The binder covers a stretch of β-strands and neighboring loops on the ChsH2 rubredoxin-like zinc ribbon domain-containing protein from Metallosphaera. This surface combines aromatic and aliphatic side chains with positively charged arginines. All structures and binding effects described here come from computation, and none is an experimental finding.

Target sequence: MESFREGKVPYLHCLNCKRNFFYPRDRCPNCHSSSLEVRVSSGKGKVFSVTEFQGKVYAIIEMEEGFRLYANVLDKVEIGEEVIAVKGDGRPNFKRVSKP

Starting binder sequence: HNFFFSPPLSMFYEVYQIAQEIIEQLGDTPAAKEAQEIAEKAIKKAEDDEDAFYDGMRKVFQILAKAQ

Structure prediction before any mutation:
Amino acid sequence: MESFREGKVPYLHCLNCKRNFFYPRDRCPNCHSSSLEVRVSSGKGKVFSVTEFQGKVYAIIEMEEGFRLYANVLDKVEIGEEVIAVKGDGRPNFKRVSKP
Amino acid sequence: HNFFFSPPLSMFYEVYQIAQEIIEQLGDTPAAKEAQEIAEKAIKKAEDDEDAFYDGMRKVFQILAKAQ
């Protein structure tokens, strides 16, 4: 049912082992169950790794739901900073959560 | 880009390829050799253990950042 837009991040939840995964699969990579449910992330995450390459910021993001993904970040960020999903070019992009 | 792999594998390869480009630019250095070894281990595990892949690639990018 979910659709990716406005920075939504769909993911898979395994109904057998309760683990969450980002990338599309027909079986859980942990327990191999086919009982998978598509869910939508809150979009909140923390920077797990950051790299600048060819003028773009790339990051491994650890999502609030416990899965990780690779994405572009529209801001310069450091490991551990909070980020939020925004609309991207065919996949989610992230930005820094506003600083006070 | 080359998308004939299944979506999960091609996404892991994007991370791996960015690291490979940086490693290549560093040349034959101890940092490049260490990063390459870790990256090769990480990509081999990617399909079966996403966490192990990203744990490995985090270390790779940390090494590369210090070397640049």
């Amino acid at each position: 049912m979910e659709s990716f837009r406005e920075g939504k991040v769909p993911y898979l939840h395994c109904l057998n082992c309760k683990r969450n995964f980002f990338y599309p699969r027909d079986r859980c990579p942990n327990c191999h169950s086919s009982s998978l449910e598509v869910r939508v992330s809150s979009g909140k995450g923390k920077v797990f790794s950051v790299t600048e390459f060819q003028g773009k910021v790339y990051a491994i993001i650890e999502m609030e739901e416990g899965f990780r993904l690779y994405a572009n970040v529209l801001d310069k960020v450091e490991i551990g900073e909070e980020v939020i999903a925004v609309k991207g070019d065919g996949r989610p992009n992230f930005k820094r959560v506003s600083k006070p | 880009h080359n998308f004939f792999f299944s979506p999960p594998l091609s996404m892991f390869y994007e991370v791996y390829q960015i690291a490979q480009e940086i490693i290549e630019q560093l040349g034959d250095t101890p940092a490049a050799k260490e990063a390459q070894e870790i990256a090769e281990k990480a990509i081999k595990k990617a399909e079966d253990d996403e966490d192990a892949f990203y744990d490995g690639m985090r270390k790779v990018f940390q090494i590369l950042a210090k070397a640049q």

The binder has 68 residues and three helices. Helix 1 runs across target Tyr23, Tyr70 and Phe53, helix 2 reaches target Arg25, and helix 3 lies over target Phe48, Ile60 and Arg68. Each step alters the incumbent, the best design so far, and is judged against it.

## Step 1: Glu14Tyr, Glu47Ala, Glu50Arg

With Glu14Tyr, Glu47Ala and Glu50Arg, one in each helix, predicted binding is much weaker. Binder Glu14 and Glu50 originally form salt bridges with target Arg91 and Arg25, while the Glu47 backbone hydrogen-bonds to that same Arg25. The variant cannot be placed reliably, but removing acids and adding a positive charge plausibly suits these arginines poorly.

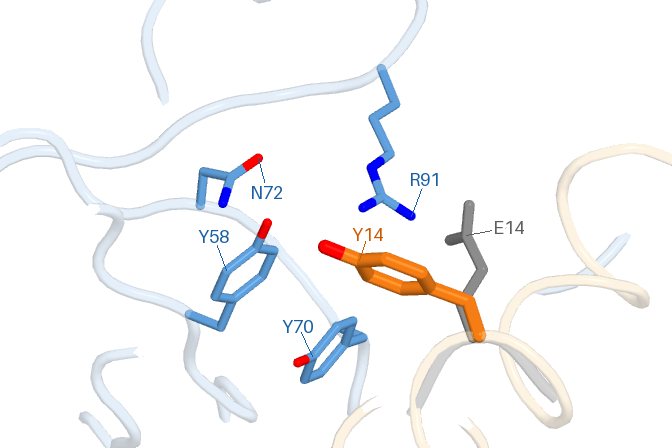
Glu14Tyr overlaid on the earlier pose near target Tyr70 and Arg91, with the old side chain gray, the new one orange and target residues blue. The close-ups each come from a single predicted structure, whose polar contacts are dashed; some don't hold up in repeat predictions, and the text doesn't count them.

## Step 2: Pro8Asp, Arg58Tyr, Phe61Met

Combining Pro8Asp, Arg58Tyr and Phe61Met is computed to be strongly unfavorable. In the incumbent, Pro8 touches target Tyr23, Arg58 hydrogen-bonds to the target Phe48 backbone, and Phe61 rests against target Thr51. No trustworthy pose emerges for the variant, so the cause remains open.

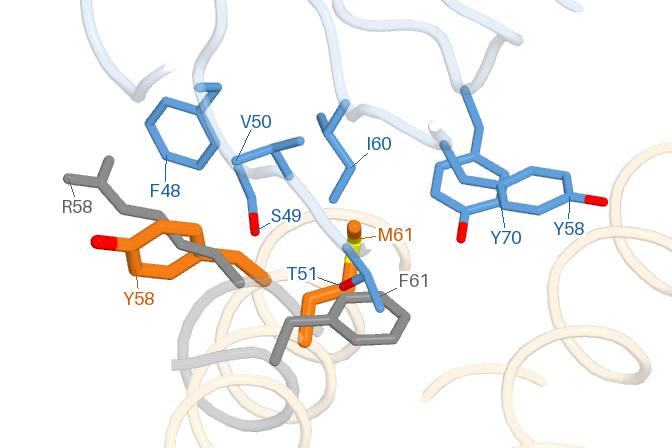
Phe61Met and Arg58Tyr near target Phe48, Ser49 and Thr51.

## Step 3: Phe12Leu, Ile18Val, Tyr54Leu

Phe12Leu, Ile18Val and Tyr54Leu reduce predicted binding, and the starting design stays. Binder Leu12 still meets target Tyr23, but Val18 loses target Phe53 and Tyr70. On helix 3, Leu54 gives up target Ile60, Leu69 and the hydrogen bond to Tyr23. The smaller side chains probably leave this hydrophobic surface underfilled.

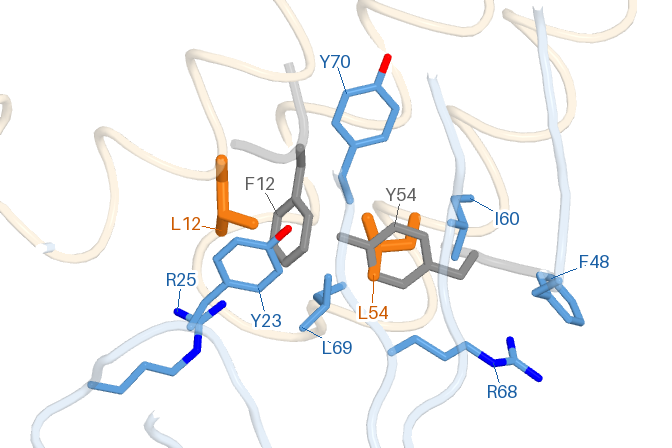
Tyr54Leu and Phe12Leu with target Tyr23, Ile60 and Arg68.

## Step 4: Met11Glu, Val15Leu, Tyr54Phe

Met11Glu, Val15Leu and Tyr54Phe improve predicted binding, and all are carried forward. Binder Leu15 adds target Ile60 to the Tyr70 contact that valine makes, while binder Glu11 stays against target Tyr23. Binder Phe54 keeps the ring's packing without the hydrogen bond to target Tyr23, so the hydroxyl appears dispensable. Fuller hydrophobic contact may explain the gain, though no substitution is isolated.

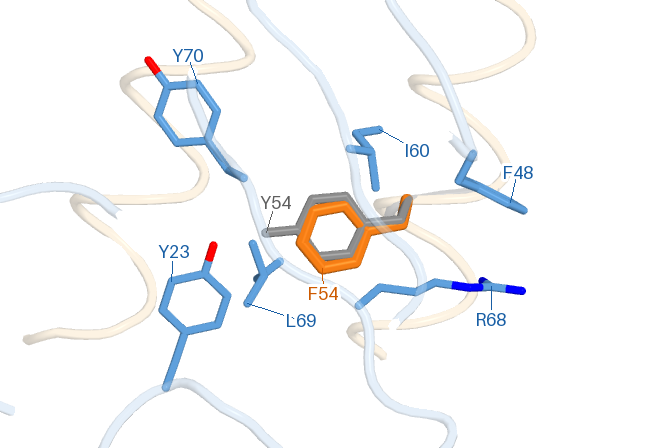
Tyr54Phe among target Tyr23, Ile60, Arg68 and Leu69.

## Step 5: Glu11Arg, Glu14Phe, Phe54Leu

The modelled interaction gets much weaker with Glu11Arg, Glu14Phe and Phe54Leu. The binder shifts, and its Arg11 hydrogen-bonds to the target Phe22 backbone. Binder Phe14 touches target Arg91 without the former salt bridge, and Leu54 loses target Leu69. The new contacts apparently cannot make up for the lost acids and ring.

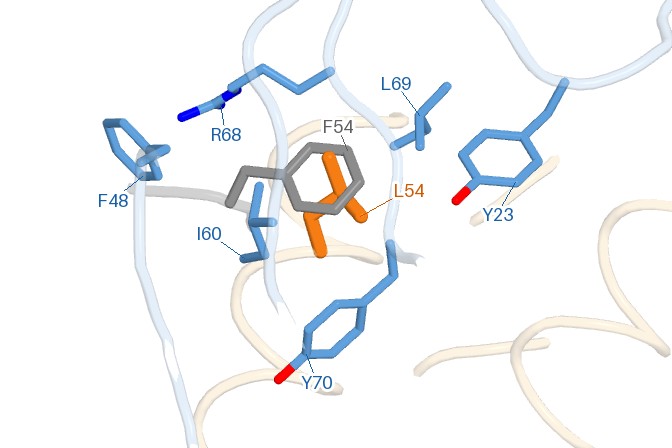
Phe54Leu with target Tyr23, Ile60 and Leu69.

## Step 6: Glu50Arg

On its own, Glu50Arg has a negative predicted effect. This helix 3 position trades its salt bridge with target Arg25 for contact with target Phe21 and Pro29. Placing a positive charge near the target arginine is a likely cost.

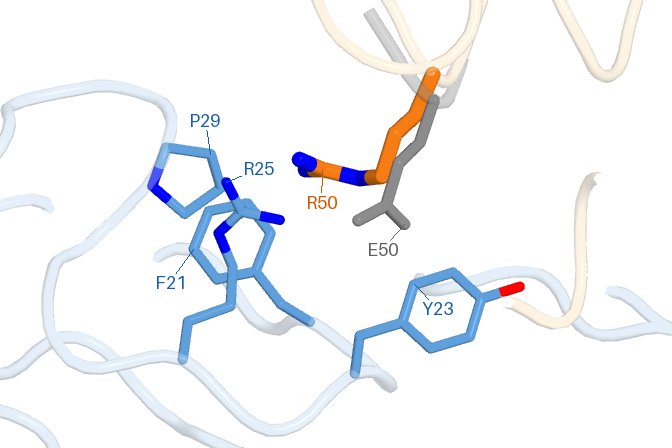
Glu50Arg near target Phe21, Arg25 and Pro29.

## Step 7: Arg58Trp

Predicted binding is weaker with Arg58Trp. Like arginine, the tryptophan lies against target Phe48 and Ser49 and hydrogen-bonds to the Phe48 backbone, so local contacts do not explain the result. Elsewhere, binder Asp51 loses its salt bridge with target Arg68, which may contribute.

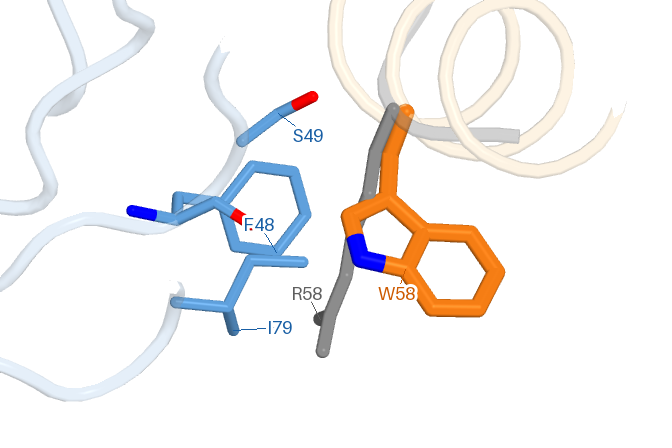
Arg58Trp beside target Phe48, Ser49 and Ile79.

## Step 8: Phe12His, Leu15Met, Arg58Tyr

Together, Phe12His, Leu15Met and Arg58Tyr are computed to be unfavorable. Binder His12 and Met15 keep their predecessors' partners. Binder Tyr58 loses the hydrogen bond to target Phe48, while its own backbone bonds to target Ser49. Binder Phe61 gains contacts and Ile18 loses target Tyr70, leaving no clear cause.

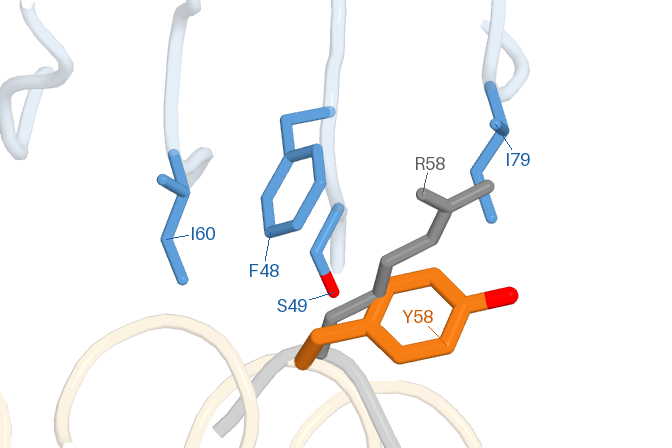
Arg58Tyr with target Phe48, Ser49 and Ile60.

## Step 9: Pro8Phe, Leu15Ile, Glu50Tyr

Predicted binding is reduced by Pro8Phe, Leu15Ile and Glu50Tyr. Binder Phe8 only grazes target Arg25, whereas proline meets both it and Tyr23. Binder Ile15 loses target Ile60, and Tyr50 exchanges the salt bridge to target Arg25 for contact with target Phe21 and Pro29. Poorer packing and lost charge could both matter.

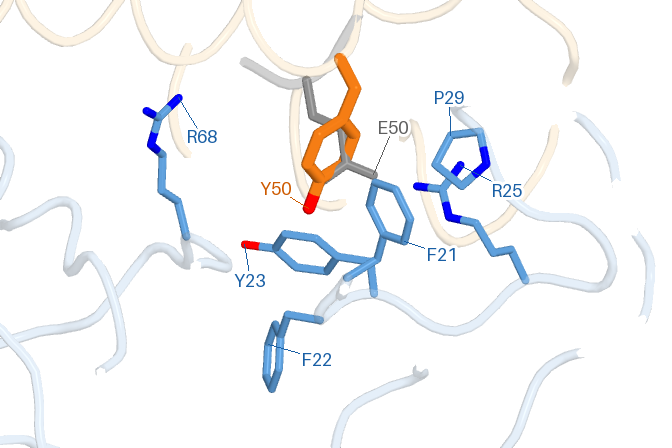
Glu50Tyr near target Phe21, Arg25 and Pro29.

## Step 10: Ile22Lys

With Ile22Lys, predicted binding is stronger, and the variant becomes the incumbent. The helix 1 isoleucine leans on target Phe53, whereas lysine hydrogen-bonds to the target Glu52 backbone. Its long, amine-tipped side chain plausibly suits an accessible strand carbonyl. Binder Glu14 also gains a hydrogen bond to target Tyr70.

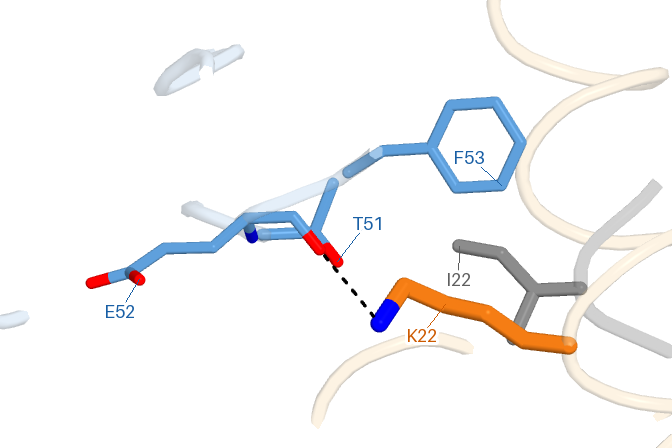
Ile22Lys beside target Thr51, Glu52 and Phe53.

## Step 11: Phe5Leu, Glu21Met, Glu50Asp

The predicted effect of Phe5Leu, Glu21Met and Glu50Asp is positive, and all are retained. Binder loop position 5 leaves target Pro24 and has no stable partner. Binder Met21 keeps target Phe53, perhaps offering the ring a better nonpolar neighbor than glutamate does. Binder Asp50 still touches target Tyr23 but loses the Arg25 salt bridge, which therefore seems nonessential. Credit cannot be assigned individually.

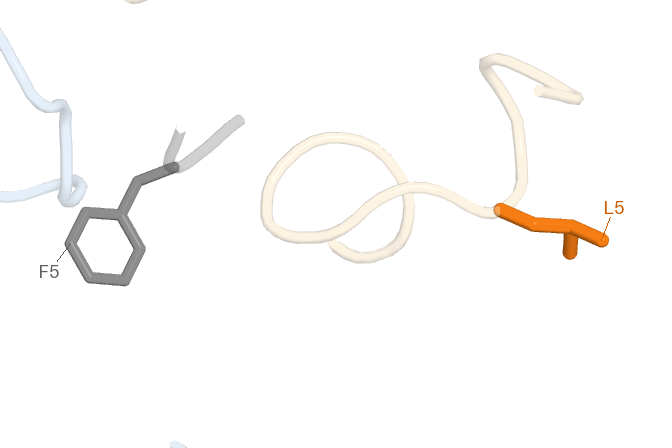
Phe5Leu, with the old binder overlaid on the new pose and no target residue near enough to draw.

## Step 12: Glu11Asp, Phe12Met, Glu47Asn

Glu11Asp, Phe12Met and Glu47Asn leave predicted binding essentially unchanged, so the incumbent stays. Binder Asp11 loses the salt bridge to target Arg91 but hydrogen-bonds to target Tyr23, possibly compensating. Binder Met12 keeps target Tyr23. Binder Asn47 retains the hydrogen bond to target Arg25, which uses the binder's backbone rather than its side chain.

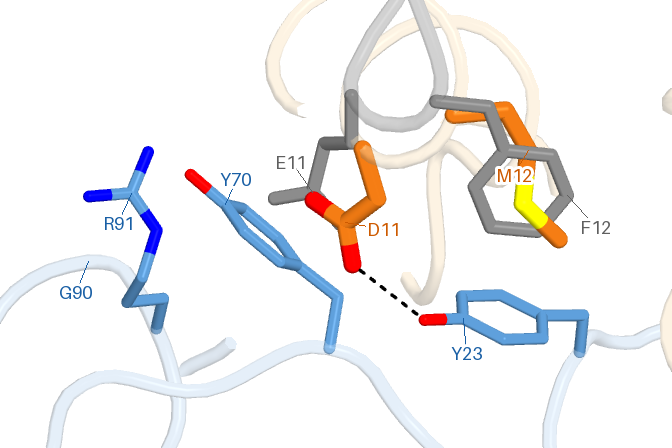
Glu11Asp and Phe12Met with target Tyr23, Tyr70 and Arg91.

## Step 13: Pro8Ser

Pro8Ser is computed to be about neutral and is not adopted. Serine touches target Tyr23 as proline does, suggesting that this helix 1 contact does not require the proline ring.

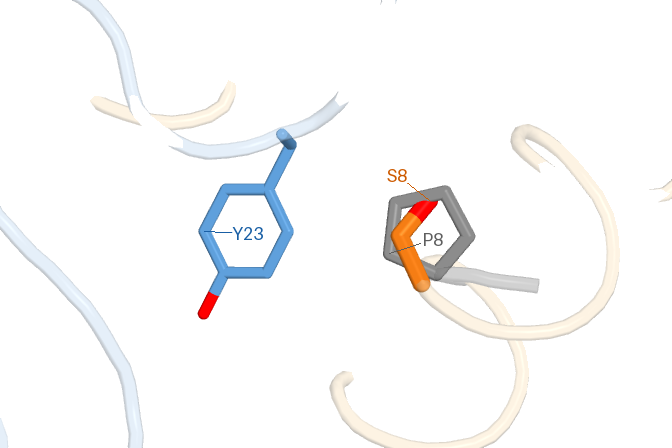
Pro8Ser beside target Tyr23.

## Step 14: Glu11Arg

After Glu11Arg, the modelled interaction gets weaker. Contact with target Tyr70 persists, but the salt bridge to target Arg91 gives way to closely spaced positive charges. Repulsion is the likely explanation.

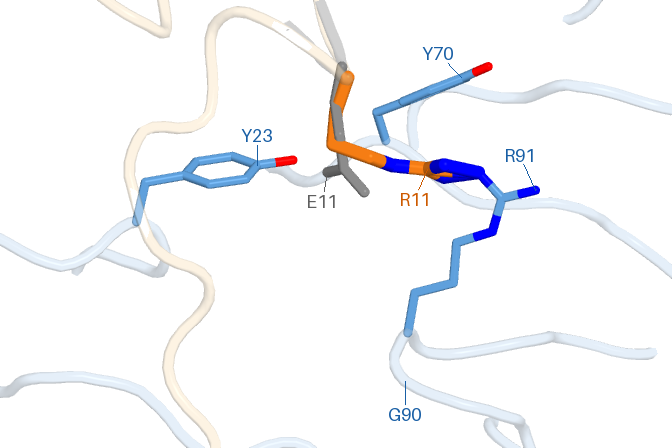
Glu11Arg near target Tyr70 and Arg91.

## Step 15: Asp50Glu, Asp51Glu, Arg58Leu

For Asp50Glu, Asp51Glu and Arg58Leu, all in helix 3, the predicted effect is strongly negative. Binder Glu50 regains the salt bridge to target Arg25, Glu51 keeps the one to target Arg68, and Leu58 adds target Ile60 to Phe48 and Ser49. Although binder Glu11 loses target Tyr70 and Gln62 loses target Ile79, the contacts do not readily explain so large a drop.

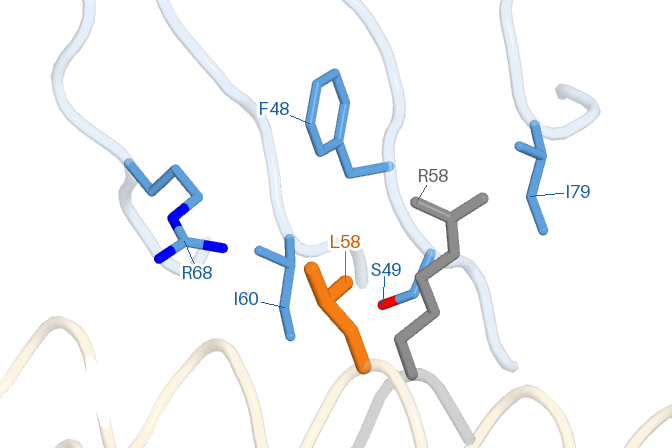
Arg58Leu with target Phe48, Ser49 and Ile60.

## Step 16: Glu11Tyr

Glu11Tyr reduces predicted binding. The new ring lies against target Tyr23 and Tyr70, but the salt bridge to target Arg91 disappears, as does the hydrogen bond from binder Glu14 to target Tyr70. Aromatic contact apparently does not repay these polar losses.

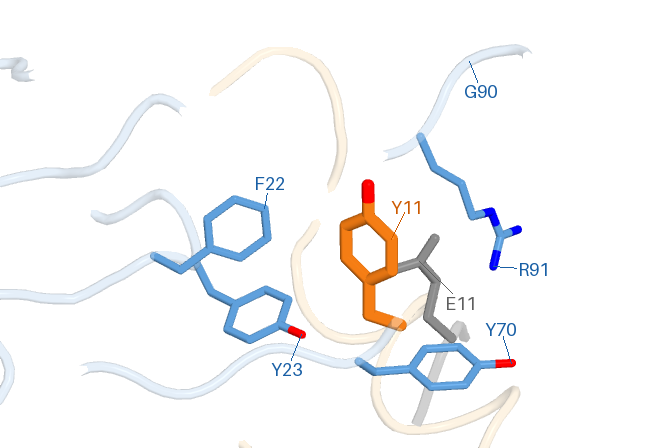
Glu11Tyr among target Tyr23, Tyr70 and Arg91.

## The final design and what the target favors

The best design is the incumbent from step 11, carrying Phe5Leu, Met11Glu, Val15Leu, Glu21Met, Ile22Lys, Glu50Asp and Tyr54Phe. Its predicted binding is much stronger than the starting design's, and its interface is modelled with confidence.

Final binder sequence: HNFFLSPPLSEFYELYQIAQMKIEQLGDTPAAKEAQEIAEKAIKKAEDDDDAFFDGMRKVFQILAKAQ

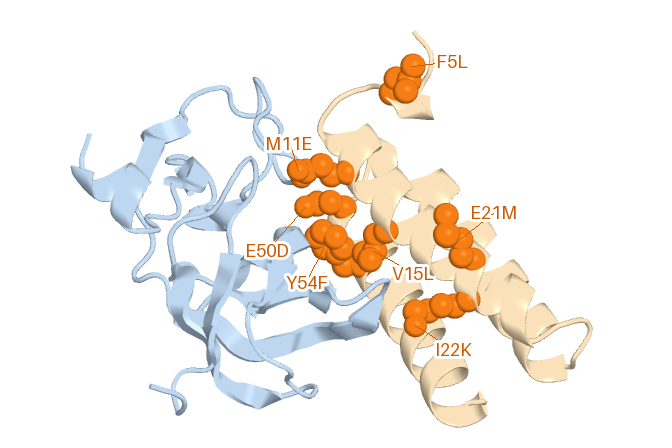
The final complex, with the target pale blue, the binder pale orange and side chains that differ from the start as orange spheres.

The predictions favor a well-filled hydrophobic center: binder Phe54 among target Tyr23, Ile60, Leu69 and Tyr70, binder Leu15 against target Ile60 and Tyr70, and binder Ile18 and Met21 on target Phe53. Around it, they favor acids at binder positions 11 and 14 near target Arg91, at 51 and 55 near target Arg68, and at 50 near target Tyr23 and Arg25. Lysine suits binder position 22, where it reaches the target Glu52 backbone, and arginine remains preferred at binder position 58, beside target Phe48 and Ser49.

The clearest binder choices to avoid, each predicted to be unfavorable alone, are arginine at 11 or 50, tyrosine at 11 and tryptophan at 58. Leucine at 54, loss of the acid at 14 and other replacements at 58 also appear only in designs with weaker predicted binding, though always alongside other substitutions.